Antibody Fv variants against ribosomal protein uL23

Our target is the bacterial large ribosomal subunit protein uL23, with this sequence: MKFAEDIIFAPVVSEKTYDLIETSNTYTFMVDPRANKTEIRLAVAGIFDVTVLNVNTANRKGKVKRTGNVVAKRKSSKRAYVTLAAGDSIDIFGV

We start from this antibody Fv, numbered sequentially along each chain: VH: EVTLKESGPALVKPTQTLTLTCTFSGFSLTEIFIQVGWIRQPPGKALEWLANIDWRGNKYYNPSLKNRLTISKDTSKNQVVLTMTNMDPVDTATYYCARIAFNIIDVWGQGTMVTVSS VL: DIQMTQSPSSLSASVGDRVTITCLASEDIDGVLAWYQQKPGKAPKLLIYAARRLFSGVPSRFSGSGSGTDYTLTISSLQPEDFATYYCQQADDYPWTFGGGTKVEIK

Folding the sequences together gives this model.
């Protein structure tokens, strides 16, 4: 089993992901593409000492770049949408 | 209170290597998803991102400067060091270090002016 | 690299004016955008993150909007302390990039 810090790469803070926090207590992370929902749930619960109700994942294909007539594809990534129990939260700015 | 302060030489000659130290307080670079980064600003010009180092020790460099930049950290001293090789007069700028929470630059140092000239 | 095109490069305005600054990304940045204020001789200060979220301590006359590639910073009623240069910045992909800046000057 991978360590939690090997599974959760980075948070995603954007217009849409912030709306998910407010509307459904759901936090978005970039995660190891090989991680499954159970590994992600345990990692988030352990790192943040929270109760995770649900994990959904989406594989994001790399963005297509166009430079003149040359098309290149960025590396693929995986996002996790992690819903916390009512009353649990993750402090975006720390401390 | 979170603060960051840049230190290093104010004057560097062309071809020399610049070493800048960021000393910070009020947080630790062991905190999850915290990063420290470097941004520069030539006089009267726009901001340019240089490099980040994250809580895991992963390093991120501006590819336009990749072969010239090295970033490192000493978490016990609350310091991050940026080294930039082969300095040129176009590298004259104010250099800022900054705290990054997640992907947000939320606290900046006061900056240090570095002039590159003969 | 994601290019951030900011307009206008400068503007002159009076106290009380509504000021609008536009930032265009060369590709979709999914609202991963911040706005900074910088006064002469000072470090930038964060105003807006995640396209429209107001940073702590920032006056409510500042607001952000937009999505995809098109983003806007609005100052609803310009104050004397708002004369500064404003920068947008994307953090959707490395390298992180800034707009060229918009200098807001007193008329």
């Amino acid at each position: 089993m991978k360590f939690a810090e090997d599974i959760i790469f980075a948070p995603v803070v954007s217009e849409k992901t912030y709306d998910l926090i407010e509307t459904s207590n759901t936090y978005t992370f970039m995660v190891d593409p090989r991680a499954n929902k159970t590994e992600i749930r345990l990692a988030v619960a352990g790192i943040f000492d929270v109760t995770v109700l649900n994990v959904n994942t989406a594989n994001r294909k790399g963005k297509v770049k166009r430079t003149g007539n040359v098309v290149a594809k960025r590396k693929s990534s995986k996002r996790a949408y992690v819903t916390l129990a009512a009353g649990d939260s993750i402090d975006i700015f720390g401390v | 209170e979170v603060t960051l302060k840049e230190s290093g030489p104010a004057l560097v000659k062309p071809t020399q290597t610049l070493t800048l130290t960021c000393t910070f307080s009020g947080f630790s670079l062991t905190e999850i998803f915290i990063q420290v980064g470097w941004i520069r600003q030539p006089p009267g010009k726009a901001l340019e991102w240089l490099a980040n180092i994250d809580w895991r020790g992963n390093k991120y460099y501006n590819p336009s400067l990749k072969n010239r930049l090295t970033i490192s950290k000493d978490t016990s001293k609350n310091q991050v060091v940026l080294t930039m090789t082969n300095m040129d007069p176009v590298d004259t700028a104010t250099y800022y270090c900054a705290r990054i929470a997640f992907n947000i630059i939320d606290v900046w140092g006061q900056g240090t002016m570095v002039t590159v000239s003969s | 690299d994601i290019q951030m095109t900011q307009s206008p490069s400068s503007l002159s305005a009076s106290v009380g004016d509504r000021v609008t600054i536009t930032c265009l990304a060369s590709e979709d940045i999914d609202g991963v955008l911040a706005w900074y204020q910088q006064k002469p001789g000072k470090a930038p200060k964060l105003l807006i993150y995640a396209a429209r979220r107001l940073f702590s301590g920032v006056p409510s006359r500042f607001s952000g909007s937009g999505s995809g590639t098109d983003y806007t910073l609005t100052i609803s009623s310009l104050q004397p302390e708002d004369f500064a240069t404003y920068y947008c910045q994307q953090a959707d992909d490395y390298p992180w990039t800034f707009g060229g800046g918009t200098k807001v000057e007193i008329k």

Every structure we discuss, and the effect of every mutation, comes from computational prediction rather than measurement.

We begin with L:R52K, in CDR-L2. This variant is predicted to be about as good a binder as the starting design. L:Arg52 forms salt bridges with the target's Glu15 and Asp19, and lysine keeps them, so either positive side chain seems to serve. The start remains our template, meaning the best design so far. Binder residues carry H: or L: for the heavy or light chain, and target residues have no prefix.

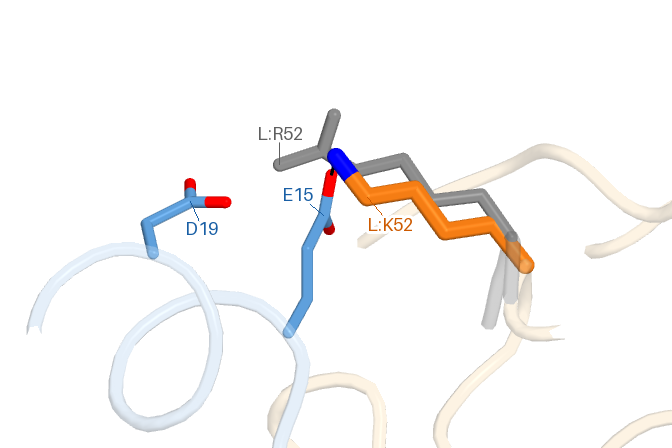
L:R52K beside Glu15 and Asp19, with the old side chain in gray, the new one in orange and target residues in blue. The close-ups each come from a single predicted structure, whose polar contacts are dashed; the text counts only contacts that most of the models share.

Next, the H:I32L/H:F102W variant is expected to keep the affinity of the template. In CDR-H1, H:Ile32 rests against Ile47 and Phe48, whereas leucine reaches only Ile47. In CDR-H3, tryptophan meets Pro11, Val13 and Ile92, just as phenylalanine does. The mutations could each be neutral or could offset one another, and we keep neither.

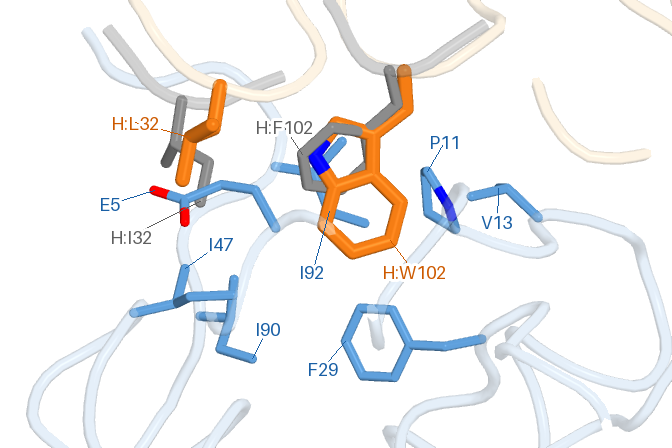
H:I32L/H:F102W, with target residues including Pro11, Val13, Ile47 and Ile92.

After L:D30E, the modelled Fv likely binds as before. In CDR-L1, L:Asp30 makes a salt bridge to Arg79 and a hydrogen bond from its backbone to Ser14. The longer glutamate gives these up and only grazes the surface, which suggests that they contribute little. The template stands.

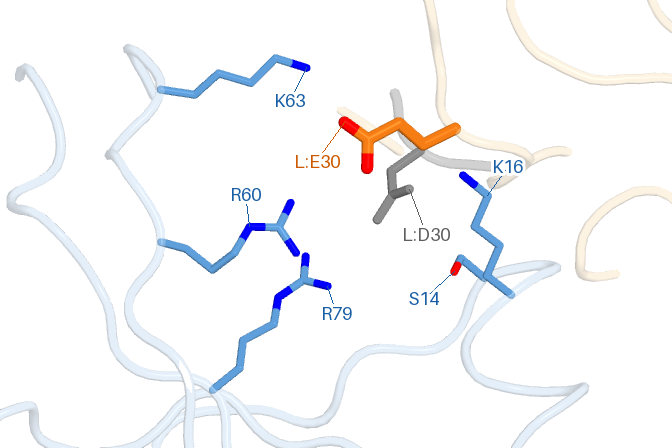
L:D30E among the target's Ser14, Lys16, Arg60, Lys63 and Arg79.

Introducing L:D28N is predicted to leave binding intact. This CDR-L1 residue hydrogen-bonds to Lys63 through its backbone, and neutral asparagine does the same. The charge appears dispensable, and we stay with the template.

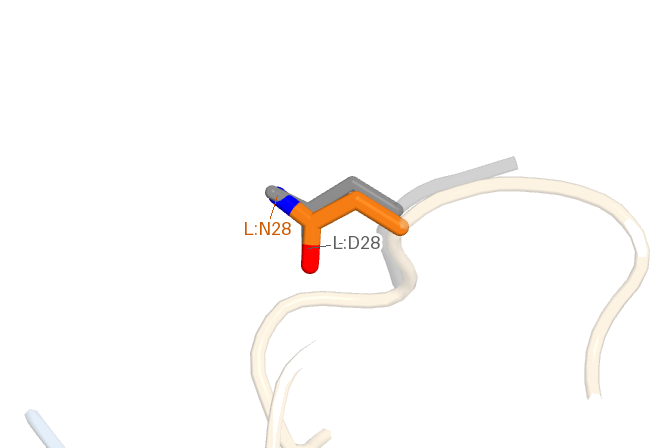
L:D28N, with no target residue near enough to be drawn.

The L:R53K variant is computed to bind about as well as the template. In CDR-L2, L:Arg53 lies against Tyr18 and pairs with Asp19 and Glu22. Lysine keeps only the Tyr18 contact. Elsewhere, L:Asp93 lets go of Arg74, while L:Asp30 pairs with Lys16 and H:Glu31 meets Val95. These gains may balance the losses, and the arginine stays.

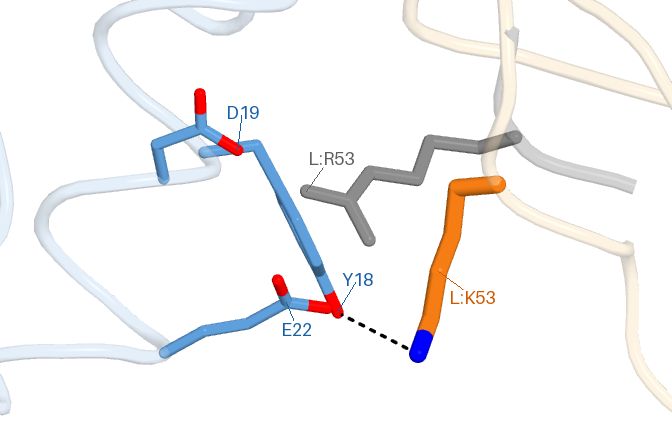
L:R53K facing the target's Tyr18, Asp19 and Glu22.

Now to the framework, where the L:Y49S variant is expected to lose affinity. L:Tyr49 sets its ring against Tyr18 and Phe93 and hydrogen-bonds to Tyr18. The small serine makes no lasting contact, and the Fv shifts. Despite some new light-chain contacts, H:Ile32 loses Phe48, H:Ala101 loses Phe93 and H:Phe102 loses Val13. The cost may come from this wider disturbance as much as from the missing ring. We keep the tyrosine.

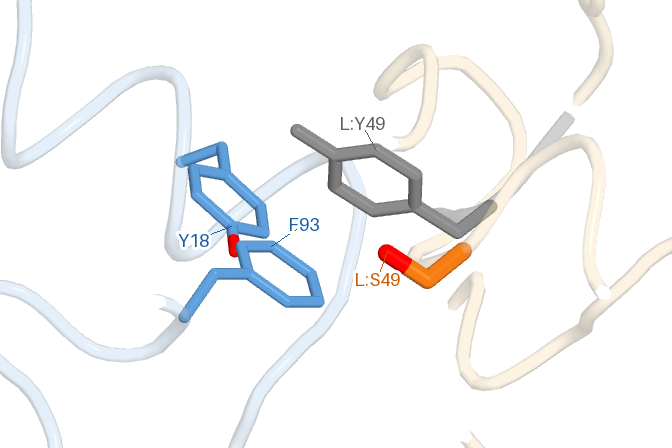
L:Y49S next to the target's Tyr18 and Phe93.

After H:N103T/L:R52K, predicted binding is much as before. H:Asn103 in CDR-H3 hydrogen-bonds to the backbone of Val13, while threonine finds no stable partner. Lysine again holds Glu15 and Asp19. New packing of H:Phe102 against Ile90, and of L:Arg53 against Glu22, may make up for the lost bond. The template is unchanged.

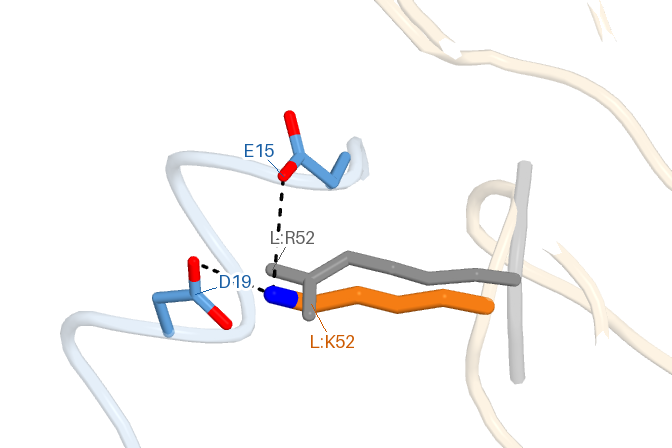
L:R52K with the target's Glu15 and Asp19.

Introducing H:F102W alone is predicted to raise binding. The larger indole keeps Pro11, Val13 and Ile92, extends to Ile90 and hydrogen-bonds to the backbone of Ile92, which a phenyl ring cannot do. It probably fills this hydrophobic patch more completely. Those additions were absent when H:I32L came with it, so the leucine seems to have masked the benefit. This design becomes the template.

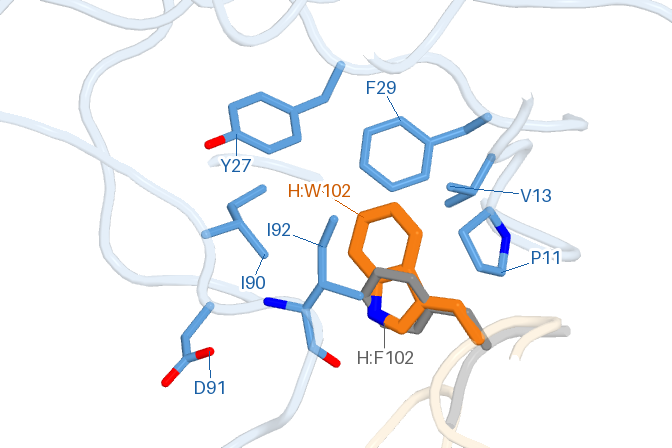
H:F102W amid target residues including Pro11, Val13, Ile90 and Ile92.

The L:D30P/L:Y49D variant is modelled to be as good a binder as this new template. L:Asp30 now only brushes the target, as does proline. L:Asp49 gives up the tyrosine's hold on Tyr18 and scarcely reaches Phe93, while H:Asn103 loses its bond to Val13 and L:Arg52 loses Glu15. However, H:Trp102 gains Phe29 and Phe48, which may compensate. So the tyrosine is not essential in every setting, but we carry neither mutation forward.

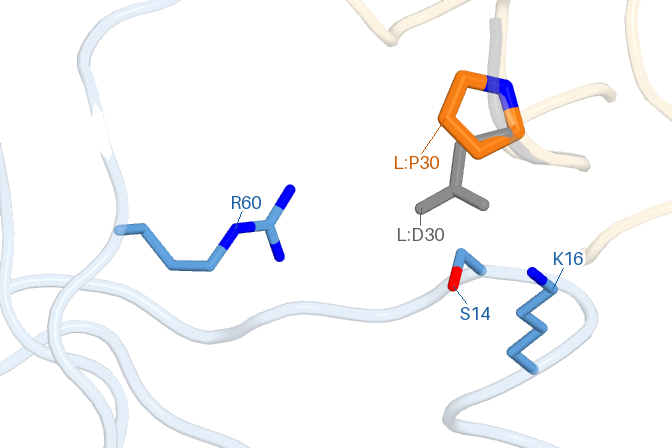
L:D30P near the target's Ser14, Lys16 and Arg60.

The H:W102Y/L:G31R variant is expected to lose a great deal of affinity. In the template, H:Trp102 covers its hydrophobic patch and L:Gly31 makes a backbone-to-backbone hydrogen bond with Glu15. Tyrosine is smaller and more polar than tryptophan, and arginine adds bulk where the backbones come close. Either could do harm, but this variant cannot be placed reliably on the target, so we have no new contacts to judge by. We set it aside.

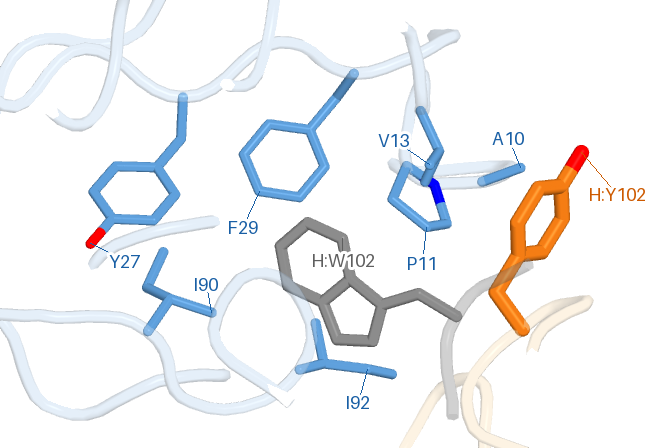
H:W102Y with target residues including Pro11, Val13, Ile90 and Ile92.

After L:D30E, now in the tryptophan background, the Fv is predicted to bind as before. Aspartate only skims Ser14, Glu15 and Lys16, whereas glutamate reaches Arg60 and forms a salt bridge. Surface ion pairs compete with water, which may be why this one brings no clear benefit. The template stays.

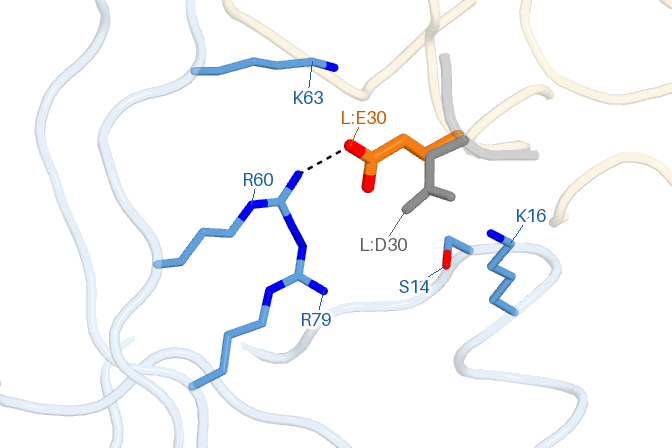
L:D30E with Arg60 and the target's Ser14, Lys16, Lys63 and Arg79.

Introducing H:N103Y/L:D93S is computed to raise binding. Tyrosine trades the asparagine's hydrogen bond for packing against Ala10, Pro11 and Val13, while serine in CDR-L3 drops a salt bridge to Lys65. The Fv resettles, bringing H:Trp102 onto Phe29 and Phe48 and moving L:Ala50 from Ser14 to Tyr18. The hydrogen bonds from L:Gly31 to Glu15 and from L:Tyr49 to Tyr18 disappear. Broader nonpolar packing plausibly outweighs the polar losses, though we cannot credit either mutation alone. Both enter the template.

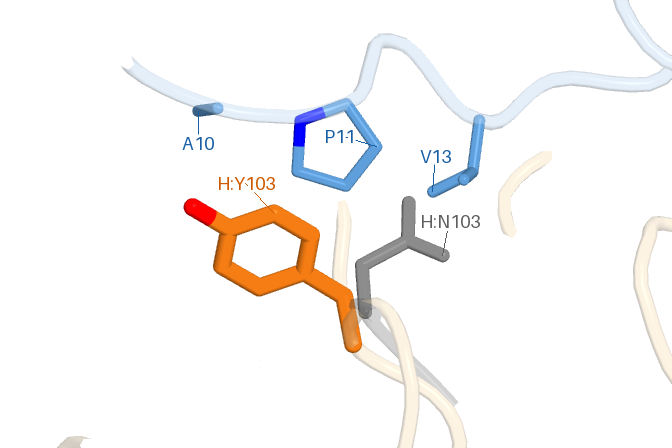
H:N103Y beside the target's Ala10, Pro11 and Val13.

The H:A101Y variant is predicted to be a far worse binder than the template. The methyl group of H:Ala101 sits directly against Phe93. With tyrosine there, no dependable binding geometry emerges, so contacts cannot explain the result. A reasonable guess is that the ring has no room and displaces CDR-H3. We keep the alanine.

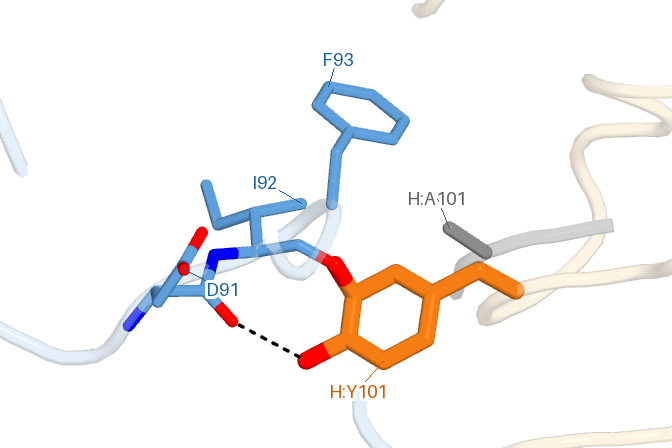
H:A101Y by the target's Asp91, Ile92 and Phe93.

Further along that loop, the H:I104T variant is expected to gain affinity. Isoleucine and threonine both touch Phe93, and the new contact appears elsewhere, between L:Tyr94 and Thr67. The smaller, still branched side chain may let the Fv seat itself better, although the local contacts do not show why. This design is now the template.

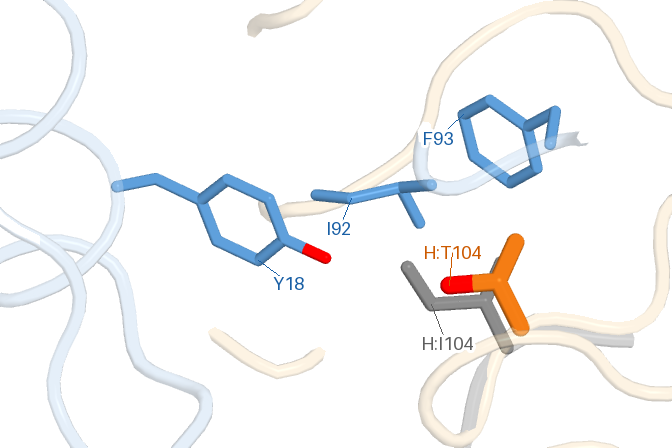
H:I104T with the target's Tyr18, Ile92 and Phe93.

After H:W102F, the modelled Fv likely binds far more loosely. Tryptophan by now spans Pro11, Val13, Tyr27, Phe29, Phe48, Ile90 and Ile92. Phenylalanine retains only Pro11, Val13 and Ile92, and L:Tyr94 loses Thr67 too. Since the tryptophan no longer hydrogen-bonds to Ile92 in this template, its advantage probably lies in its size and reach. It stays.

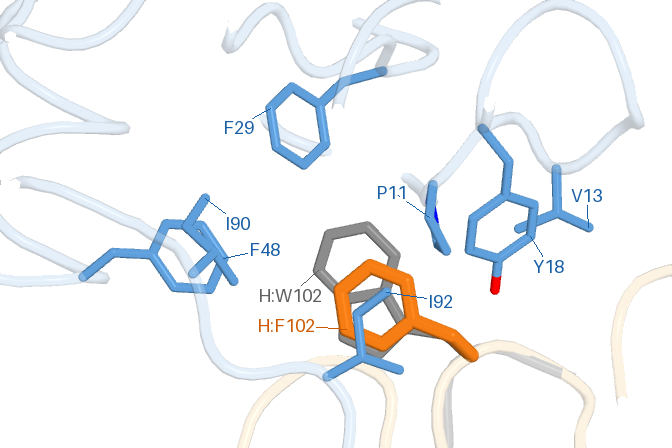
H:W102F among target residues including Pro11, Val13, Phe29, Phe48, Ile90 and Ile92.

Introducing H:Q35E is predicted to leave binding intact. Neither glutamine nor glutamate at this CDR-H1 position makes a lasting contact with the target. L:Tyr94 again parts from Thr67, here at no evident cost, so that contact is unlikely to explain the effect of H:I104T by itself. We retain the template.

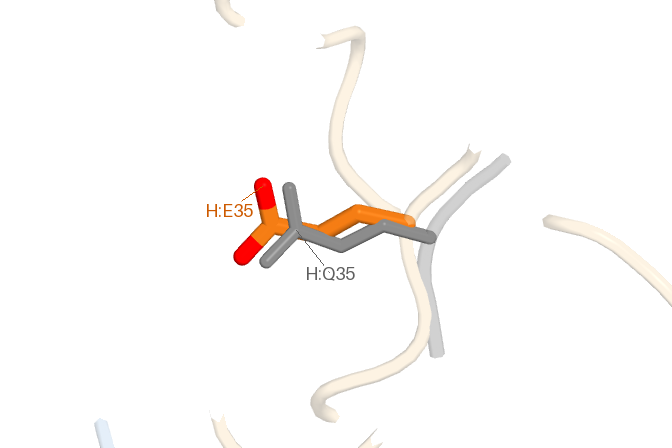
H:Q35E, with no target residue within drawing distance.

The H:R56E/L:Y49P variant is computed to be a far worse binder than the template. In CDR-H2, H:Arg56 hydrogen-bonds to the backbone of Glu5 and Ile8. Glutamate cannot donate such bonds, may be repelled by Glu5, and falls out of contact. Proline keeps the tyrosine's contact with Phe93 but loses Tyr18, and L:Arg53 loses its hydrogen bond to the Tyr18 backbone. We cannot divide the cost between the mutations, and we keep neither.

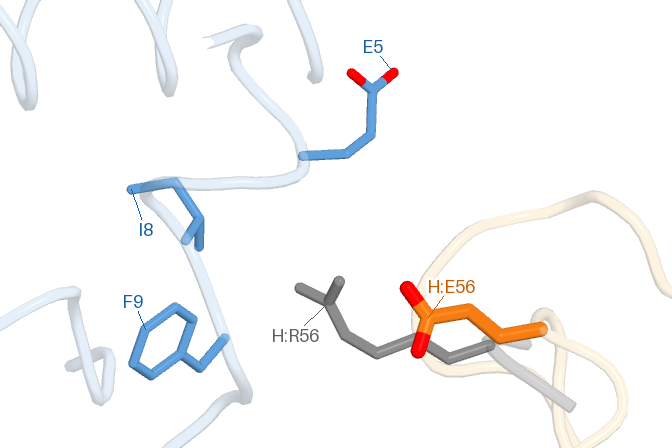
H:R56E opposite the target's Glu5, Ile8 and Phe9.

The best design overall therefore carries H:F102W/H:N103Y/H:I104T/L:D93S. It has a confidently modelled interface and is predicted to bind far better than the start. Here is its sequence: VH: EVTLKESGPALVKPTQTLTLTCTFSGFSLTEIFIQVGWIRQPPGKALEWLANIDWRGNKYYNPSLKNRLTISKDTSKNQVVLTMTNMDPVDTATYYCARIAWYTIDVWGQGTMVTVSS VL: DIQMTQSPSSLSASVGDRVTITCLASEDIDGVLAWYQQKPGKAPKLLIYAARRLFSGVPSRFSGSGSGTDYTLTISSLQPEDFATYYCQQADSYPWTFGGGTKVEIK

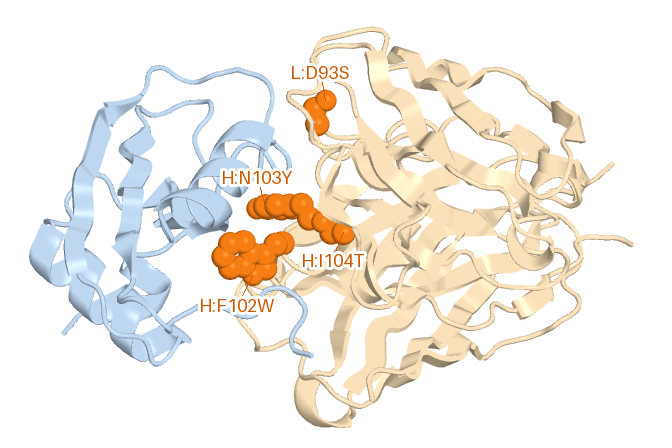
The whole final complex, with the target in pale blue, the binder in pale orange and the side chains that differ from the start as orange spheres.

So what does uL23 want from a binder? Above all, the predictions favor broad nonpolar packing by the heavy chain. H:Trp102 fills the patch formed by Pro11, Val13, Tyr27, Phe29, Phe48, Ile90 and Ile92, with H:Ile32 and H:Phe33 covering adjoining surface. Aromatic H:Tyr103 lies on Pro11 and Val13, though its benefit is seen only together with L:Ser93. Against Phe93, the favored side chains are small ones, H:Ala101 and H:Thr104.

Around this core, the best model keeps a hydrogen-bond donor, H:Arg56, at the backbone of Glu5 and Ile8, and a ring, L:Tyr49, against Tyr18 and Phe93. Positive L:Arg52 and L:Arg53 face the acidic Glu15, Asp19 and Glu22, with lysine tolerated at either position. Conservative changes to L:Asp28 and L:Asp30 make little predicted difference. The predictions argue against shrinking H:Trp102, putting a bulky ring in place of H:Ala101 or cutting L:Tyr49 back to serine. They also counsel caution with H:R56E, L:Y49P and L:G31R, each seen only as part of a pair that fares badly.